The target is an oxidoreductase molybdopterin-binding domain protein from an unclassified Bacteriovorax.

Target sequence, possibly a single domain: MKGIFTILLALVFISNANARVPRQKIHLVGNYDKSIKSSFKVDFLNKYKLKKIKIRDPYQDNNFYEFEGLSLADIFNYFGPKAKSLDVVAINLYKINFKRNHPRAKKTFFVFKENGKFINVDKMGPMRIVRDYQGIIKDTDLALEGVEWVWMIKELRFE

Starting antibody Fv, with each chain numbered sequentially: VH: QVKLVESGGGVVQPGRSLRLSCEASGFTSNIFNDHWVRQAPGKGLEWVAVIARNSDLTYYADSVKGRFTISRDNSKNTVFMQMDSLRAEDTAVYYCHRLYRSPRIELFYWGQGTLVTVSS VL: DIQMTQSPSTLSASVGDRVTITCRASQFISSYLAWYQQKPGKAPKLLIYKASTLESGVPSRFSGSGSETHFTLTISSLQPDDVATYYCQEYLYLPHTFGQGTKVEIK

The two are predicted to dock like this:
């Protein structure tokens, strides 16, 4: 019975460690692909072709992190293929608008994993925007460049 | 020198209306969420409403929903609260409050309050 | 909505005593908790934000700790100037709910 007990304990550990998906859902609103359910936990995104990107995070001491997620271009193509714009809404109602033709659409990323782990709300998850940015972002530049770094995303509103 | 100043409080009868103003100086109006918080005499603090920093998205406490309306005029750096169908339980000091939250910086600002008294 | 439960409601202590006020959230709020001091006729004064970060100009005898749902404000050595009502507030989810307050008095 040792082998069965060991497997059960390992499955419990693996399940708890690997299935720690943030409980908060992302909501789709407006002109999105209606074949997709209107809300989901971020592990749903694993079904898409994800990008892994190493980005210097100015909000985490300018250290490099490997993020995993979708570009803004992918978000439009997968979720809002007929939409011309997207409102990204955070839990505190902060909102930013992106046009489909946003010049950095392929360099703006909606990420839900950091260094292989789901991002909880204590690290501004379950989903946040990061941008592929050259060099160190000075504090004086964060006021402008930081506007598009949305934290704690709750809603993607397609128009 | 940032500053928040509330005005528009006063004494009114039940069922009447008042409009509160919160004038901000020394800020850029687009980075803060603007909140109203109230405190009835001898009672604790009660959150009332918010208007989001760069949108017209709003949220209200259940106790005021449908009667109070928060709005903003960016050209005047002023947040308003229209209070309709006032009740005795709306008697309170009303504070405007600004919050900016980012991963690195969190900023909290409060006005000194304006008194609203609803009595017959 | 999240409920914030403070204890105690009233606290009486001597000058120099260590004072502890607790705040419990009905849901996970990470560390998005603020502590305020309020004296009669005055606006609330921010003491601590993000559970443990001391606001500029606040005396170092004030400290905050905790995360997730259980939080503590500590005054290491109570002074006469600390006679006030203290409030916790969560600011992660809307509405940003306050605790009911703790009145601190000197014996």
């Amino acid at each position: 019975m040792k082998g069965i007990f060991t497997i059960l304990l390992a499955l419990v550990f693996i399940s708890n460690a690997n299935a720690r998906v943030p409980r908060q859902k992302i909501h789709l609103v407006g002109n999105y692909d209606k074949s997709i359910k209107s809300s989901f936990k971020v592990d749903f995104l694993n079904k898409y072709k994800l990008k892994k990107i190493k980005i210097r995070d100015p909000y985490q001491d300018n250290n490099f992190y490997e993020f995993e997620g979708l570009s803004l271009a992918d978000i439009f193509n997968y979720f809002g293929p007929k939409a011309k714009s997207l409102d990204v809404v955070a839990i505190n109602l902060y909102k930013i608008n992106f046009k489909r033709n946003h010049p950095r659409a392929k360099k703006t990323f909606f990420v839900f994993k950091e260094n292989g782990k789901f991002i909880n709300v204590d690290k501004m998850g379950p989903m946040r925007i990061v941008r592929d940015y050259q060099g160190i972002i000075k504090d004086t530049d964060l006021a402008l460049e930081g506007v598009e770094w949305v934290w704690m995303i709750k809603e993607l509103r397609f128009e | 020198q940032v500053k928040l100043v509330e005005s528009g409080g006063g004494v009114v009868q039940p069922g009447r209306s008042l409009r509160l103003s919160c004038e901000a100086s020394g800020f850029t109006s687009n980075i803060f969420n603007d909140h109203w918080v109230r405190q009835a005499p001898g009672k604790g603090l009660e959150w009332v409403a918010v208007i989001a920093r760069n949108s017209d998205l709003t949220y209200y406490a259940d106790s005021v929903k449908g009667r109070f309306t928060i709005s903003r005029d960016n050209s005047k750096n002023t947040v308003f609260m229209q209070m309709d169908s006032l009740r005795a339980e709306d008697t309170a000091v009303y504070y405007c409050h600004r919050l900016y939250r980012s991963p690195r910086i969190e900023l909290f600002y409060w006005g000194q309050g304006t008194l609203v008294t609803v009595s017959s | 909505d999240i409920q914030m439960t403070q204890s105690p409601s009233t606290l009486s202590a001597s000058v120099g005593d260590r004072v502890t006020i607790t705040c419990r959230a009905s849901q996970f709020i990470s560390s998005y908790l603020a502590w305020y001091q309020q004296k009669p006729g005055k606006a609330p004064k921010l003491l601590i934000y993000k559970a443990s970060t001391l606001e500029s100009g606040v005396p170092s005898r004030f400290s905050g700790s905790g995360s997730e749902t259980h939080f503590t404000l500590t005054i290491s050595s109570l002074q006469p100037d600390d006679v006030a009502t203290y409030y916790c507030q969560e600011y992660l989810y809307l509405p940003h709910t306050f605790g009911q307050g703790t009145k601190v008095e000197i014996k």

Every structure and binding effect described here is a computational prediction, not a measurement.

## Variant 1

With heavy-chain N54H and R104G plus light-chain Y32F and L92P, this variant's predicted binding falls far short of the running best, currently the starting design.

Originally, heavy-chain N54 lies against target Y94 and hydrogen-bonds to the target K95 backbone, while heavy-chain R104 forms a salt bridge with target D139. Light-chain Y32 and L92 both touch target M152, and L92 also covers target I91 and V121. Glycine cannot make the salt bridge, and proline may distort CDR-L3. However, the variant cannot be placed reliably on the target, so these remain inferences.

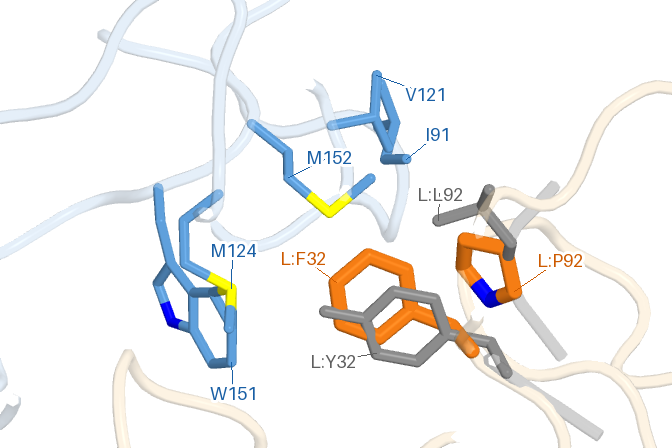
Light-chain Y32F and L92P near target I91, V121, W151 and M152, with old side chains gray, new ones orange and target residues blue. Throughout, dashed lines are the polar contacts of just the one model drawn; the text follows the consensus of the predictions, so the two can differ.

## Variant 2

Here heavy-chain R104L joins light-chain F28I, Y93H and L94I, and the modelled interface binds far worse.

Leucine removes the charge that pairs with target D139. In the starting light chain, F28 rests on target V121, Y93 touches target I91 and hydrogen-bonds to target Q24, and L94 meets target N92 and L93. These light-chain replacements look mild, but each changes side-chain shape. No dependable bound structure emerges to show which change matters.

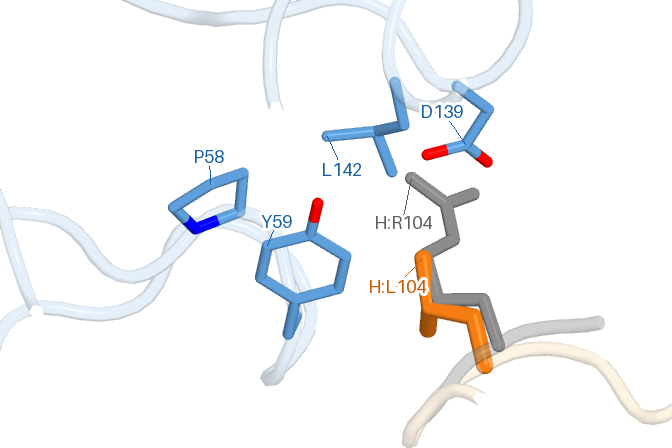
Heavy-chain R104L beside target P58, Y59, D139 and L142.

## Variant 3

Carrying heavy-chain N54G, S55T and R104S with light-chain Y93I, the binder is expected to attach much less firmly.

Heavy-chain N54 and S55 normally sit along target Y94 and K95, and glycine could loosen that part of CDR-H2. Serine cannot replace the salt bridge to target D139, nor can isoleucine supply the hydrogen bond to target Q24. The bound arrangement is again uncertain. All three variants so far lose heavy-chain R104, which makes it a suspect, although it never changes alone.

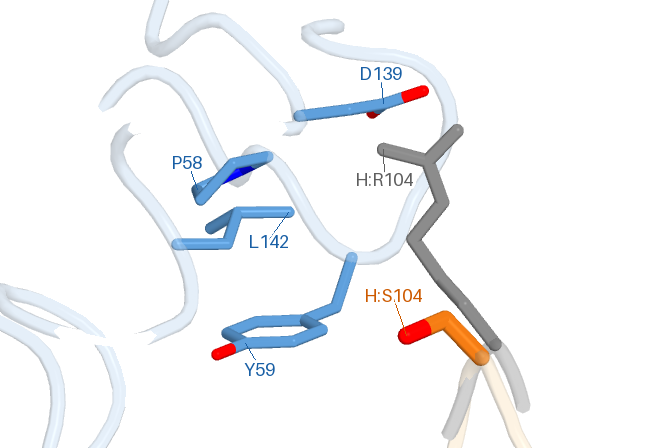
Heavy-chain R104S near target P58, Y59, D139 and L142, with the variant overlaid on the earlier design's pose.

## Variant 4

Benchmarked against the running best, heavy-chain T58P with light-chain Y32E ranks far lower for predicted binding.

Heavy-chain T58 only grazes target L93, but proline could reshape its loop. Light-chain Y32E puts a negative charge where an aromatic ring meets the nonpolar target M152, probably a poor match. Without a reliable model of the complex, either explanation is possible.

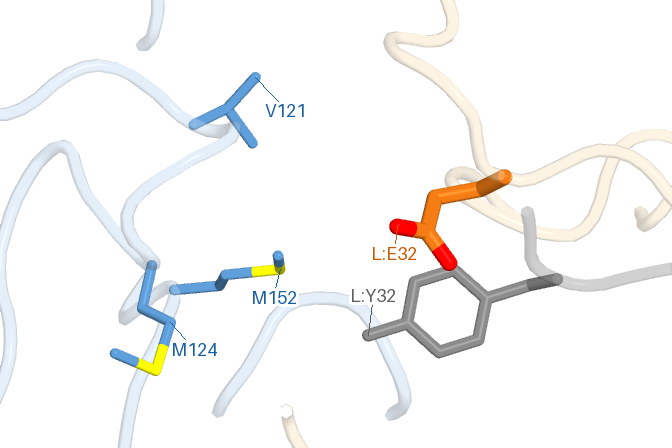
Light-chain Y32E beside target V121, M124 and M152.

## Variant 5

The computed effect of heavy-chain R53Y, N54H and P103F with light-chain Y93D is to leave binding about as it is.

The binder shifts on the target. Heavy-chain positions 53 and 54 let go of target Y94 and K95, while F103 in CDR-H3 keeps proline's contacts with target M124 and W151 but not target Y59. Light-chain D93 trades target Q24 and I91 for a salt bridge with target K154, and light-chain F28 picks up target Q24 and N120. Gains and losses seem to cancel, and the starting design remains the running best.

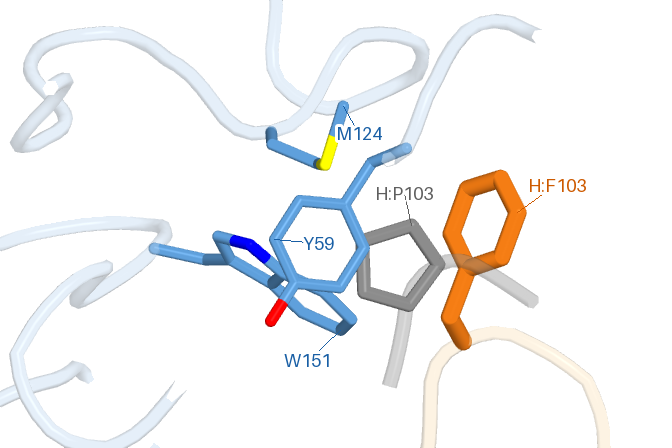
Heavy-chain P103F with target Y59, M124 and W151.

## Variant 6

With heavy-chain D56E and Y59N, predicted affinity is roughly maintained.

Both CDR-H2 positions are peripheral here. Heavy-chain D56 brushes target K95 and E56 makes no lasting contact, while position 59 only skims target L93 with either side chain. Heavy-chain Y100 gains a contact with target A143, to no evident benefit. Neither substitution is kept.

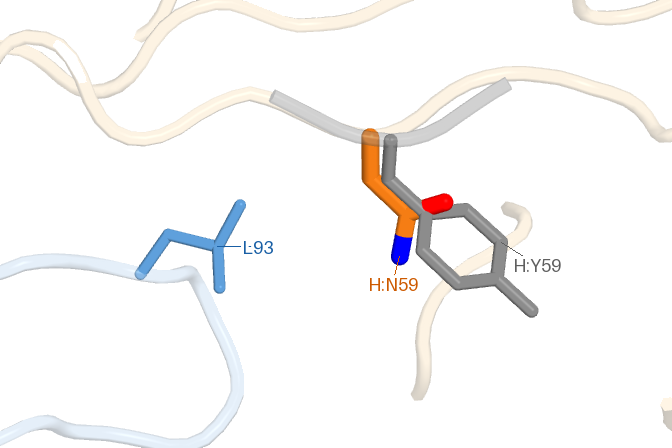
Heavy-chain Y59N next to target L93.

## Variant 7

The variant with heavy-chain I31R and light-chain S30A outperforms the running best in predicted binding.

Heavy-chain I31 in CDR-H1 has no consistent partner. Arginine reaches target Y94 and W151 and hydrogen-bonds to the backbone of target G146 and W149. Its length and hydrogen-bond donors suit a site combining aromatic rings with backbone carbonyls.

In the light chain, A30 settles against target V121 as F28 leaves it, and S31 and K50 gain hydrogen bonds to target D122. Either chain could account for the gain, and both substitutions carry forward.

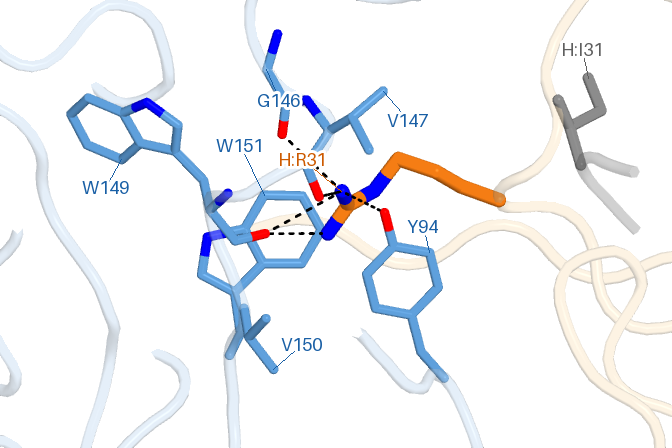
Heavy-chain I31R among target Y94, G146, W149 and W151.

## Variant 8

With heavy-chain N30R and R101M added, the interface is predicted to bind better.

The direct contacts explain little. Heavy-chain position 30 swaps a glancing contact with target Y94 for one with target D139, and M101 keeps target M124 but loses target M152. Methionine may suit this nonpolar spot and let CDR-H3 settle differently: heavy-chain P103 and R104 now meet target Q60, and R104 hydrogen-bonds to target Y65. Some light-chain contacts go, including the Y93 hydrogen bond to target Q24. Both substitutions join the running best.

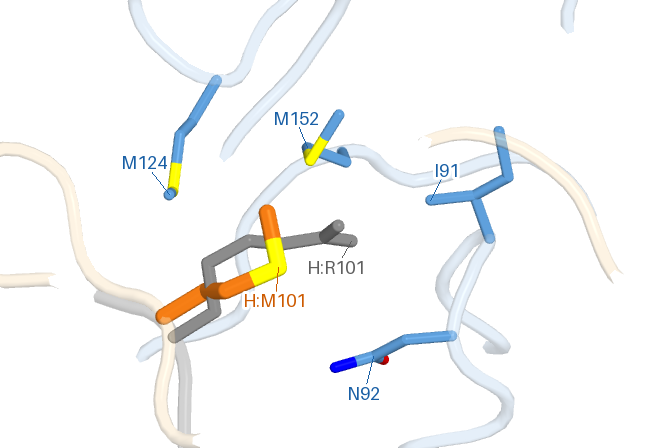
Heavy-chain R101M near target I91, N92, M124 and M152.

## Variant 9

Carrying heavy-chain N54V and L57E, the binder is expected to attach less firmly.

Heavy-chain V54 still touches target Y94. Heavy-chain E57 keeps leucine's contacts with target L93 and K95 and adds salt bridges to target K95 and R157. Elsewhere, heavy-chain R31 loses hydrogen bonds to target Y94 and V147, and heavy-chain R104 loses its bond to target Y65. Surface salt bridges often give little net benefit because the charges must shed water, so these may not cover the losses. The pair is dropped.

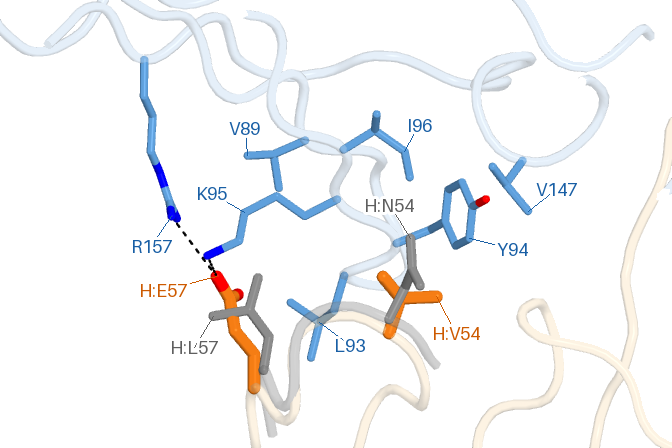
Heavy-chain L57E and N54V alongside target L93, Y94, K95 and R157.

## Variant 10

Against the running best, the heavy-chain D56L, L57E, I105R and E106I variant ranks higher for computed binding.

In CDR-H3, heavy-chain I105 has no stable contact, whereas R105 forms a salt bridge with target D61. Heavy-chain E106 hardly reaches target M124, while I106 rests against it, a more natural nonpolar pairing.

In CDR-H2, position 56 stays off the target, E57 touches target K95 but gives up target L93, and heavy-chain A52 and R53 gain target Y94. The CDR-H3 changes offer the simplest explanation, though nothing isolates them, and L57E has now appeared in both a loss and a gain. All four carry forward.

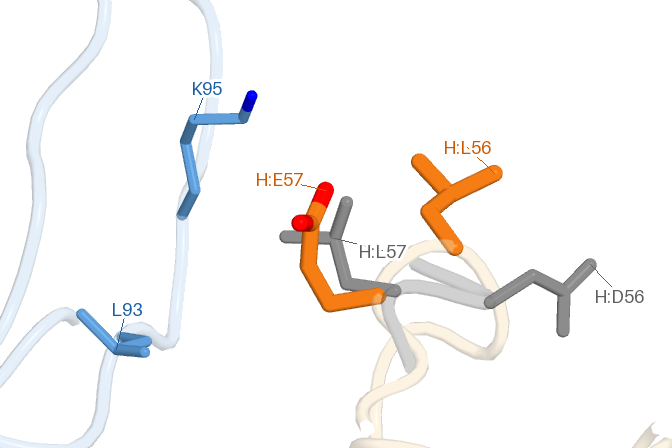
Heavy-chain L57E and D56L near target L93 and K95, with the old binder overlaid on the new pose.

## Variant 11

The predicted effect of heavy-chain A52I and R104Y is to weaken binding greatly.

Heavy-chain Y104 touches target Q60 and D61 but lacks arginine's hydrogen bond to target Y65. The bulkier heavy-chain I52 meets target L93 instead of Y94, and its neighbour R53 loses target W151 and the backbone hydrogen bonds to target G146 and W149. Extra bulk may be displacing CDR-H2. A new salt bridge from heavy-chain E57 to target K95 does not rescue the variant, and the running best stands.

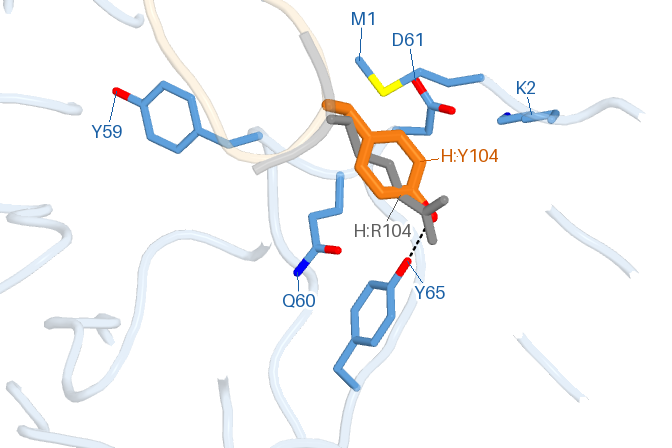
Heavy-chain R104Y beside target Y59, Q60, D61 and Y65.

## Variant 12

With heavy-chain Y59D and light-chain L92R, modelled affinity drops sharply.

Light-chain L92 spans the hydrophobic target I91, V121 and M152, and arginine retains only I91, plausibly because its charge is unwelcome there. In the running best, heavy-chain Y59 now lies against target L93 and hydrogen-bonds to its backbone, whereas the short aspartate scarcely reaches it. Other CDR-H2 contacts with target Y94, G146 and V147 also disappear. Neither substitution is kept.

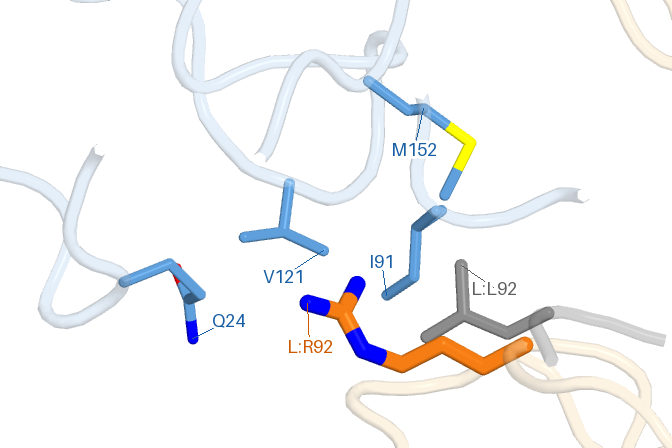
Light-chain L92R with target Q24, I91, V121 and M152.

## Variant 13

The variant with heavy-chain P103T and light-chain Y93V underperforms the running best by a wide margin in predicted binding.

Light-chain V93 still meets target I91. Heavy-chain T103 keeps target Q60, M124 and R128 but loses target W151, and the salt bridge from heavy-chain R105 to target D61 also goes. Losing the tryptophan contact may matter more than losing proline itself, since phenylalanine preserves it in the roughly neutral variant 5. The running best is unchanged.

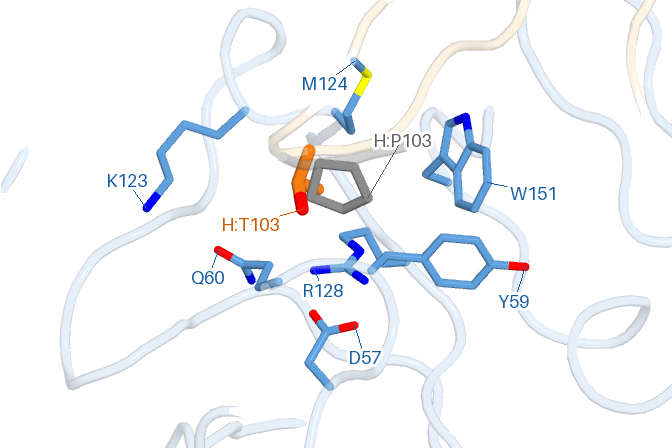
Heavy-chain P103T among target Q60, M124, R128 and W151.

## Variant 14

For heavy-chain Y59H with light-chain K50N, the modelled interface binds about the same.

Heavy-chain H59 stays against target L93 without the backbone hydrogen bond, and light-chain N50 gives up lysine's contact and hydrogen bond with target D122. Those interactions therefore look dispensable here, and a ring against target L93 may be enough. Neither substitution is adopted.

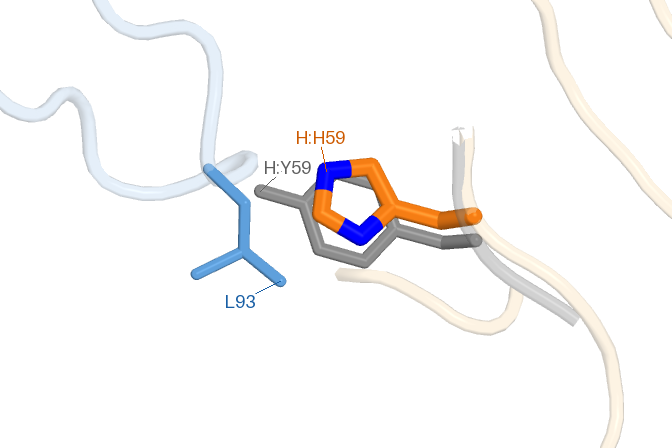
Heavy-chain Y59H next to target L93.

## What this target wants

The overall best is variant 10, predicted to bind far better than the start. It carries heavy-chain N30R, I31R, D56L, L57E, R101M, I105R and E106I, plus light-chain S30A.

Final sequence: VH: QVKLVESGGGVVQPGRSLRLSCEASGFTSRRFNDHWVRQAPGKGLEWVAVIARNSLETYYADSVKGRFTISRDNSKNTVFMQMDSLRAEDTAVYYCHRLYMSPRRILFYWGQGTLVTVSS VL: DIQMTQSPSTLSASVGDRVTITCRASQFIASYLAWYQQKPGKAPKLLIYKASTLESGVPSRFSGSGSETHFTLTISSLQPDDVATYYCQEYLYLPHTFGQGTKVEIK

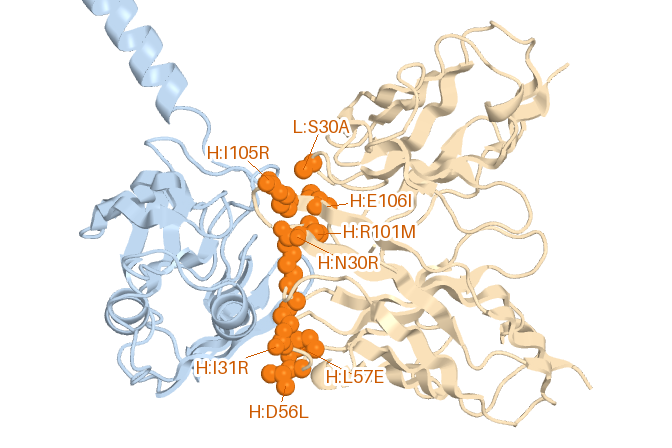
The whole final complex, with the target pale blue, the binder pale orange and side chains that differ from the start as orange spheres.

The predictions favor a heavy-chain CDR-H3 that combines nonpolar and positive side chains. M101, P103 and I106 gather around target M124, with the ring at 103 also meeting target W151, while R104 and R105 reach target Y65 and D61, respectively.

Around target Y94, they favor a small heavy-chain residue at 52 and hydrogen-bonding ones at 53 and 54. In the final model, heavy-chain R53 holds the backbone of target G146 and W149, and heavy-chain R31 rests on target A143. On the light chain, they favor aromatic Y32 and aliphatic L92 over target V121 and M152, with S31 and Y32 hydrogen-bonding to target D122.

The predictions disfavor replacing heavy-chain R104, enlarging heavy-chain A52, losing the contact between heavy-chain position 103 and target W151, and placing charge at light-chain 32 or charge or proline at light-chain 92. An added salt bridge is no guarantee of a gain. Because every variant combines substitutions, each of these single-position preferences is an inference.